Biochemist: The target is a protein from Ornatilinea apprima, annotated as containing a mycothiol-dependent maleylpyruvate isomerase metal-binding domain. Its sequence, possibly just one domain, is: MGNHRMTARSERFSQLEQSVTHLLEVMDSLPDPLLEVYPGWSAKDVLGHLVGWHESFARNTRDLSLGVQPKPLKGRLQDLNDQFAAESRVLDVPALAARLRAAQTLLGEHILNPRVEIIPYRVGSRSYSPEDHLEIVRQHILHHIGDIQKVVGRQARRAAQN

The starting design, a 91-residue minibinder, is: MSLEERFAERFGGPEAERLAERILRRASANRAYEAEGRFLLRKLMEIAVRGEVGRAVHGLREFVREMEPETEEDRALIEDIRELIAIVERR

In silico complex, binder last:
Amino acid sequence: MGNHRMTARSERFSQLEQSVTHLLEVMDSLPDPLLEVYPGWSAKDVLGHLVGWHESFARNTRDLSLGVQPKPLKGRLQDLNDQFAAESRVLDVPALAARLRAAQTLLGEHILNPRVEIIPYRVGSRSYSPEDHLEIVRQHILHHIGDIQKVVGRQARRAAQN
Amino acid sequence: MSLEERFAERFGGPEAERLAERILRRASANRAYEAEGRFLLRKLMEIAVRGEVGRAVHGLREFVREMEPETEEDRALIEDIRELIAIVERR
Repeated sequence: MGNHRMTARSERFSQLEQSVTHLLEVMDSLPDPLLEVYPGWSAKDVLGHLVGWHESFARNTRDLSLGVQPKPLKGRLQDLNDQFAAESRVLDVPALAARLRAAQTLLGEHILNPRVEIIPYRVGSRSYSPEDHLEIVRQHILHHIGDIQKVVGRQARRAAQN
Repeated sequence: MSLEERFAERFGGPEAERLAERILRRASANRAYEAEGRFLLRKLMEIAVRGEVGRAVHGLREFVREMEPETEEDRALIEDIRELIAIVERR
């Protein structure tokens, strides 16, 4: 007997997995991962930022699946994001990609457990259903992919004109 | 039709559309709020478009209350959300 909520969750997980794969393909194809995408943040900084949040999502989901009280990230969002970006600067893209894939694998081992009903995002933020949390993370990844590709496209058009 | 276009149709045309677009762009660009903030603000706008004005305004006020602004960009986002609340409340 199928669980329609679990079917939707499974579909959202598959969609997230596709966006992770797409992000890593985009990152692997960049001529220079240090390309500035936002003021003060390279494409690699963006990847590190996404890795940090993906790992948090996976850990919180694992803990809930195992009946353990999760410990969501605590602190000012800007400080957390700066920390993730700073950590990325001492790693290369393959290392960050490996961390992202590991977090996605961990998430997949636990996200479909029916005990996982409400997943915290960060201390002081709202908690979300697994279906909503999956969509938040997917849209976050897709939005950054779009911004990276805009910068790459601008460079390609300039090169073609010269 | 985009959410921003549906919002504009419901709440005041091109100015409301530009405000909705600016809010979502600022939320997406604010690395302190971007993932969660964009999702919540889109959901609250959808609630407003469906006619659940009181629920949307309550949620928008909660979002603003939960922000802890530290930068000019944070304050600009808050001011835009307050303008959005005013637009939604007029209807």

Where does it sit?

Structural biologist: Across a histidine cluster (target H49, H140 and H144), a helical surface around D132 and I136, and loops carrying W41, R76 and Y121 to Y128. Every structure and outcome here reflects a prediction model's view of the interface, with nothing measured in a lab.

Biochemist: Round one is the binder mutation H58E. Is my colleague right that it binds more poorly than the starting design, our first parent?

Structural biologist: No, predicted binding is comparable, so the parent stays. This position in the binder's helix 4 makes no steady target contact as histidine or glutamate, which probably explains why the new charge matters little.

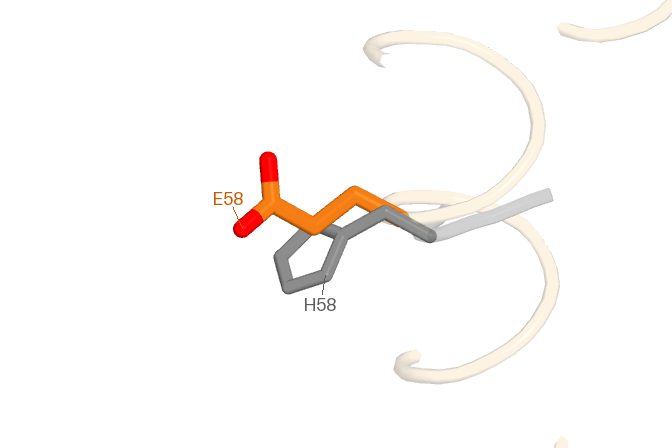
H58E, with no target residue near enough to draw; close-ups show old side chains in gray, new ones in orange and target residues in blue. Here and below, any dashes link polar atoms that lie close in one sampled model; the description keeps to bonds found in a majority of the models.

Biochemist: Explain what A27L does to binding.

Structural biologist: It enhances predicted binding and gives a new parent. Neither side chain at this helix 2 position steadily touches the target, and binder E34 even loses its hydrogen bond to target H140. Leucine might improve the binder's own packing, but the contacts don't explain the gain.

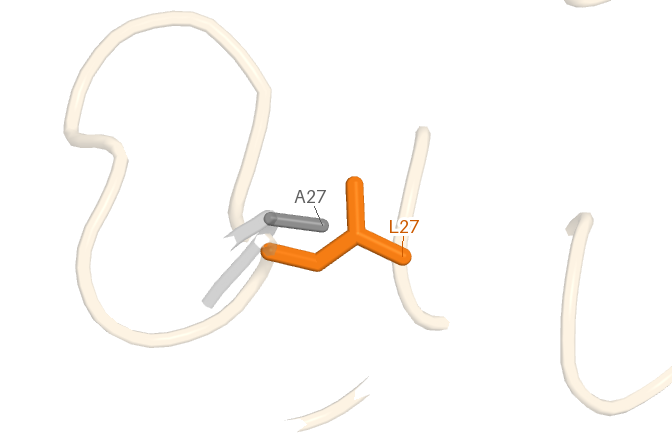
A27L, with no target residue close enough to show.

Biochemist: How does S28V+E36P fare against that parent?

Structural biologist: It fares worse in the prediction. In helix 2, valine rests against target H143, which serine only grazes. In helix 3, E36 lies against target Y121 and Y128 and hydrogen-bonds to S125 and Y128, whereas proline keeps only the Y121 contact. Proline also suits helices poorly, so I suspect it, though the mutations aren't separated.

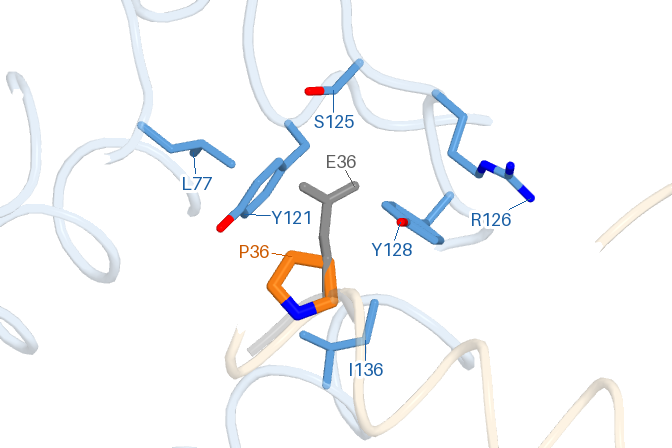
E36P beside target Y121, S125, R126 and Y128.

Biochemist: Is the binder worse after E34R+E66D?

Structural biologist: Yes, it is predicted to bind worse. Binder E34, in helix 3, hydrogen-bonds to target H144, while arginine merely brushes Y38. Binder E66, in helix 4, forms a salt bridge with target R126, while the shorter aspartate only skims R122. Either loss could be responsible.

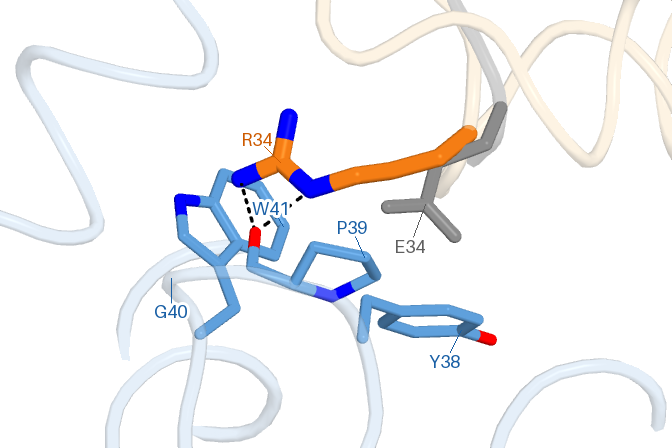
E34R near target Y38 and W41, with the old binder laid onto the new pose.

Biochemist: My colleague expects E66K+E70L to bind more poorly than the parent. Is that so?

Structural biologist: Yes, the prediction agrees. Lysine replaces the salt bridge to target R126 with a like charge beside it. Leucine, in a binder loop, lies against target R76 and Q78 but gives up E70's salt bridge to R76. Binder E34 regains its bond to H140, apparently too little to offset the lost charge pairing.

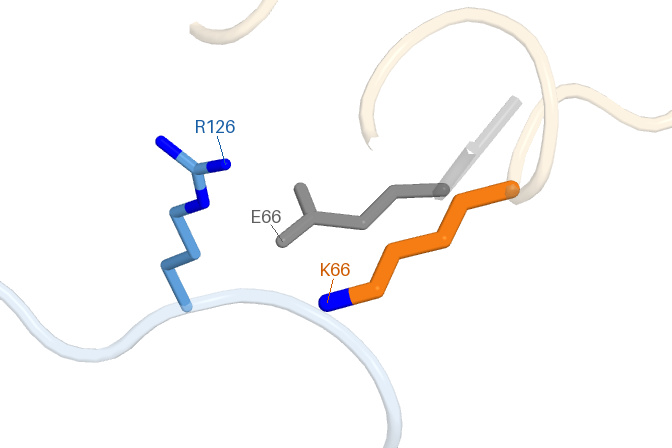
E66K next to target R126.

Biochemist: What does F39M+L40M do to binding?

Structural biologist: It severely impairs predicted binding, and the variant cannot be placed reliably. In the parent's helix 3, F39 lies against target D132, E135 and I136, and L40 against R126. Methionine is also hydrophobic, but more flexible, so shape may matter at one or both positions.

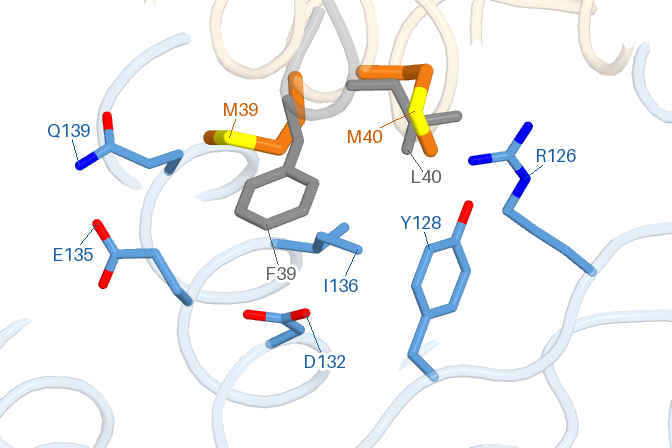
F39M+L40M among target R126, Y128, D132, E135 and I136.

Biochemist: How does F11A+H58E compare with the parent?

Structural biologist: It is predicted to fare better, and both mutations carry forward alongside A27L. Neither position steadily contacts the target before or after, although binder E34 recovers its hydrogen bond to target H140. H58E alone made little difference, which hints at F11A in helix 1. However, that comparison used an earlier parent, and F11A is never tried alone.

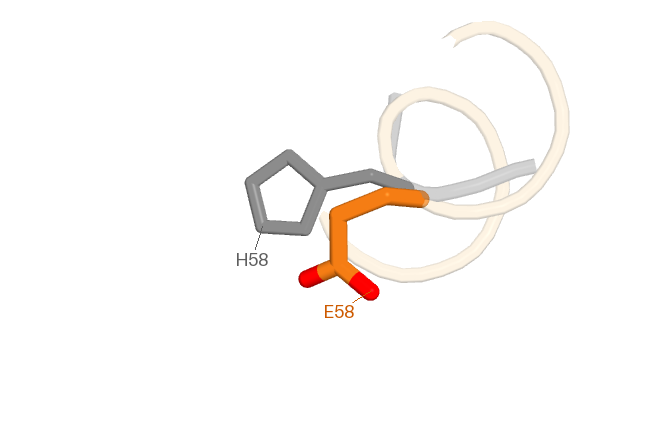
H58E, with no target residue within drawing distance.

Biochemist: Does E66Q make a worse binder than this parent?

Structural biologist: Yes, predicted binding is worse. Glutamine lies against target S125 and loses both the packing and the salt bridge with R126. This round isolates the position, and since glutamine is about glutamate's size but neutral, I infer that the negative charge matters.

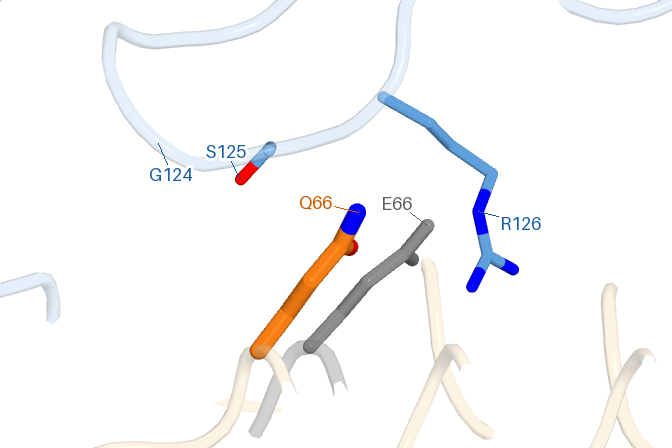
E66Q beside target G124, S125 and R126.

Biochemist: Does R31S+E36W bind more poorly, as my colleague thinks?

Structural biologist: Yes, far more poorly by prediction, with no dependable placement on the target. In the parent, loop residue R31 lies against target W41, and its backbone hydrogen-bonds to N81. Serine could keep a backbone bond but offers little surface to pack. Tryptophan is bulky and cannot accept hydrogen bonds from target S125 and Y128 as E36 can. Either might unseat the binder.

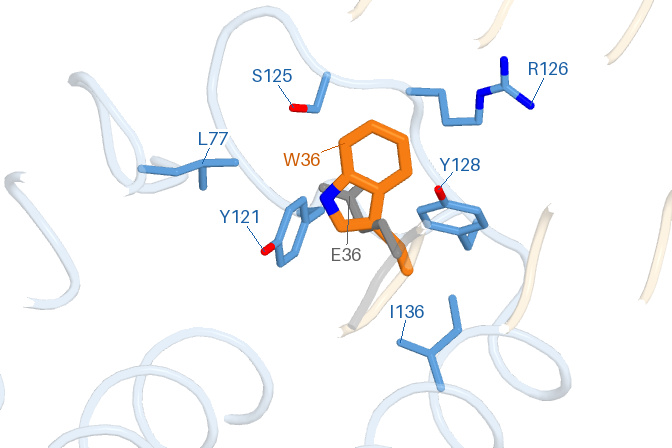
E36W among target Y121, S125, R126 and Y128.

Biochemist: Explain the effect of S28T+F39K.

Structural biologist: It sharply impairs predicted binding, leaving the binding arrangement uncertain. Binder S28 only grazes target H143, and threonine is a modest change, so F39K is the likelier cause, though not isolated. Lysine might seem suited to target D132 and E135, but it lacks the broad nonpolar face that phenylalanine presents to them and I136.

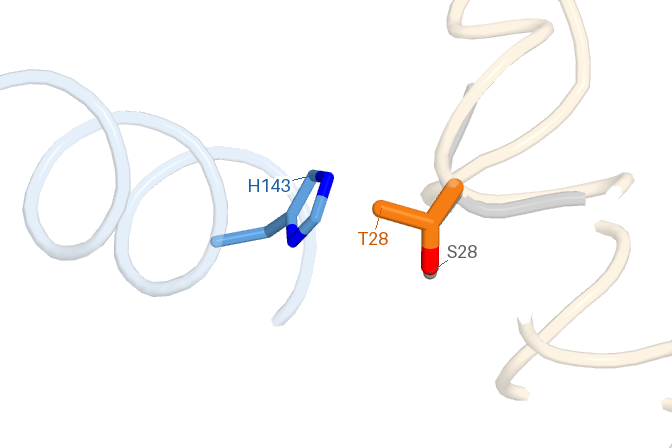
S28T near target H143, with the variant laid onto the earlier design's pose.

Biochemist: Briefly, how does E34K+F39E fare?

Structural biologist: Far worse in the prediction, again without a trustworthy pose. The parent's E34 hydrogen-bonds to target H140 and H144, and lysine cannot act as an acceptor there. Glutamate at 39 would bring a negative charge up to target D132 and E135. Both look unfavorable, and their effects can't be separated.

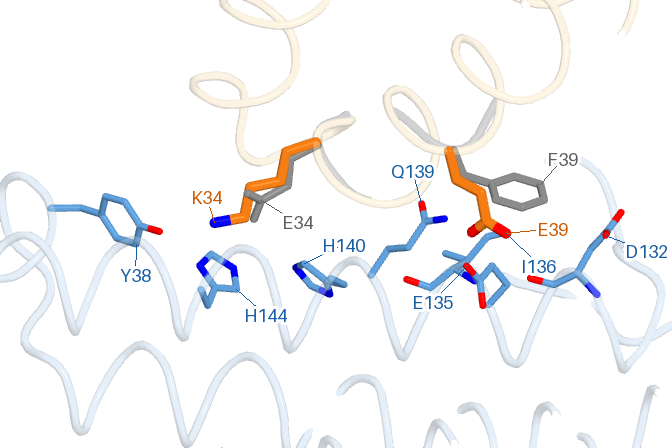
E34K+F39E near target D132, E135, I136, H140 and H144, with the variant laid onto the earlier design's pose.

Biochemist: Is the binder worse after L44F+F63Y?

Structural biologist: No, it is predicted to bind better, and becomes the parent. Position 44, in helix 3, has no steady target contact either way, and 63, in helix 4, only brushes target R126 with either ring. Elsewhere, binder E34 gains a hydrogen bond to target H49 and the G59 backbone gains one to R126, while binder Y33 loses its packing against L77. The pair may subtly reseat the helices, but neither mutation can take the credit alone.

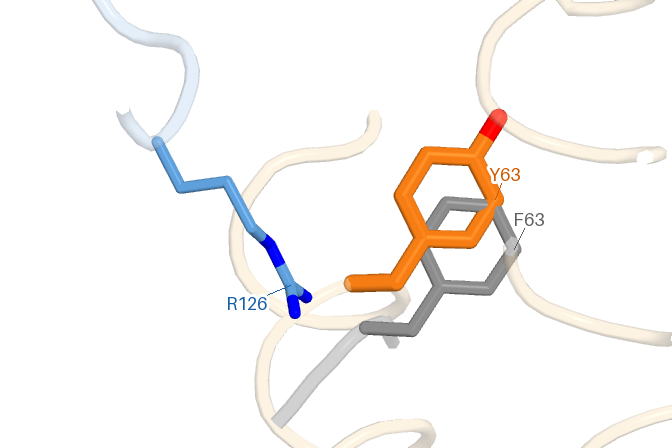
F63Y beside target R126.

Biochemist: My colleague thinks R31Y+E68R binds more poorly than that parent. True?

Structural biologist: Yes, predicted binding is much poorer. Binder R31 lies against target Y38 and W41, with its backbone bonded to N81, while tyrosine holds no steady contact. Loop residue E68 skims target R76 and R122, and arginine there loses even that. Binder S28 loses its backbone bond to target H143, E34 trades H49 and H140 for H143, and A32 settles against L77. That suggests a wider shift of the interface.

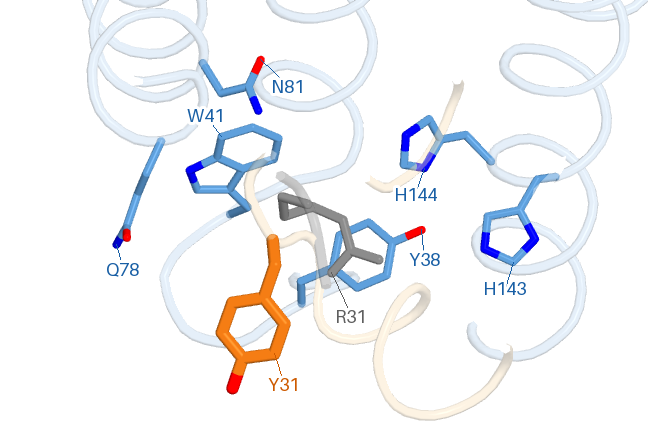
R31Y near target Y38, W41 and N81.

Biochemist: What does A32L+E66D do to binding?

Structural biologist: It greatly impairs predicted binding. Leucine, in the binder's loop, packs against target L77 and Q78, which alanine only grazes. But binder R31 loses its backbone bond to N81, and E34 again trades H49 and H140 for H143, so the bulk may displace the loop. Aspartate loses E66's salt bridge and its hydrogen bond to the R126 backbone, just brushing G124 and S125. As in round four, it seems too short, though it is never tried alone.

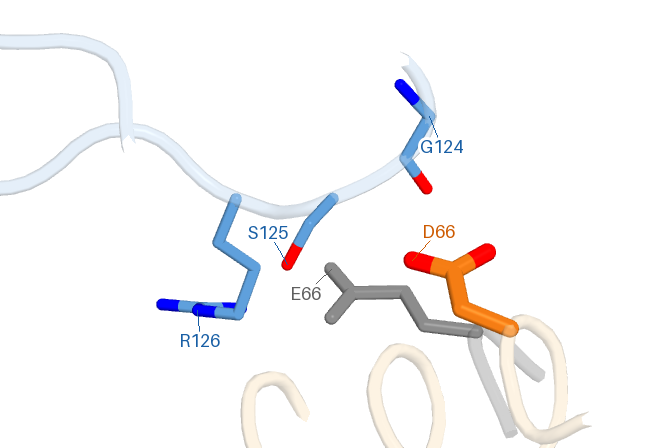
E66D beside target G124, S125 and R126.

Biochemist: How does E36K+L40M fare against the parent?

Structural biologist: It is predicted to fare far worse, with no reliable pose. Lysine reverses the charge of E36, which hydrogen-bonds to target S125 and Y128, and methionine replaces the leucine lying against R126. Positive charge near that arginine is a plausible problem, but L40M also appears in round six's unplaced variant, so neither is cleared.

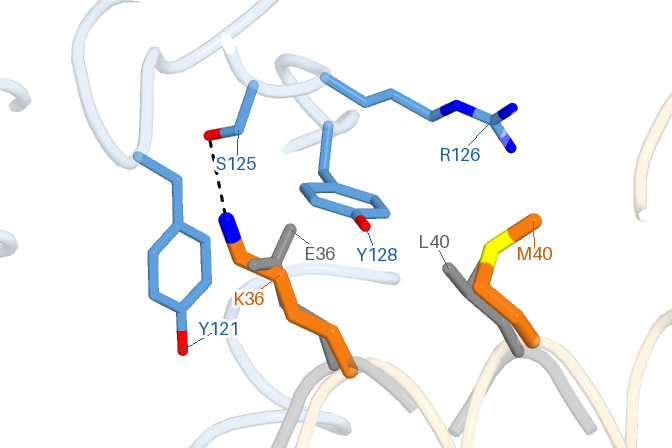
E36K+L40M among target Y121, S125, R126 and Y128.

Biochemist: Which design is best overall?

Structural biologist: The one from round twelve, carrying F11A+A27L+L44F+H58E+F63Y. It is predicted to bind far better than the start, with a confidently modelled interface. Its sequence is: MSLEERFAERAGGPEAERLAERILRRLSANRAYEAEGRFLLRKFMEIAVRGEVGRAVEGLREYVREMEPETEEDRALIEDIRELIAIVERR

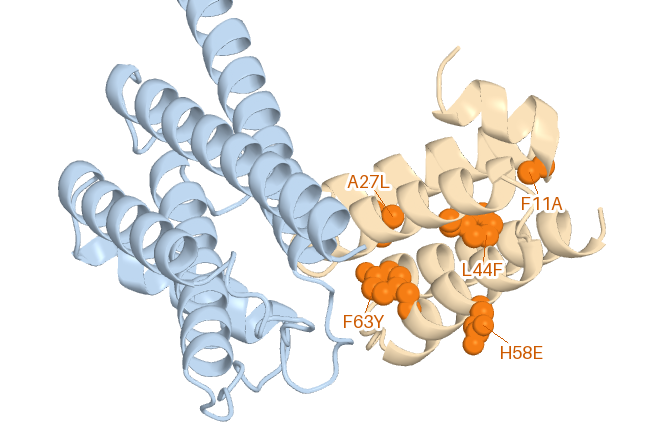
The whole final complex, with the target pale blue, the binder pale orange and side chains that differ from the start as orange spheres.

Biochemist: So what does this target want from a binder?

Structural biologist: The predictions favor glutamate at binder 34 for the histidine cluster, and at 36 for target S125 and Y128. They favor phenylalanine at 39 against D132, E135 and I136, leucine at 40 against R126, and arginine at 31 against Y38 and W41, with a small neighbor at 32. Position 66 appears to need both glutamate's charge and its reach to target R126, the only one of these preferences supported by a single mutation. Salt bridges from binder E62 to R126, K43 to D132 and E70 to R76 complete the modelled interface.

The predictions argue against reversing or removing those glutamates' charges, putting proline or tryptophan at 36, or placing a charge at 39. Every predicted gain comes from positions with little or no target contact, so they favor keeping the contacting side chains and refining the scaffold behind them.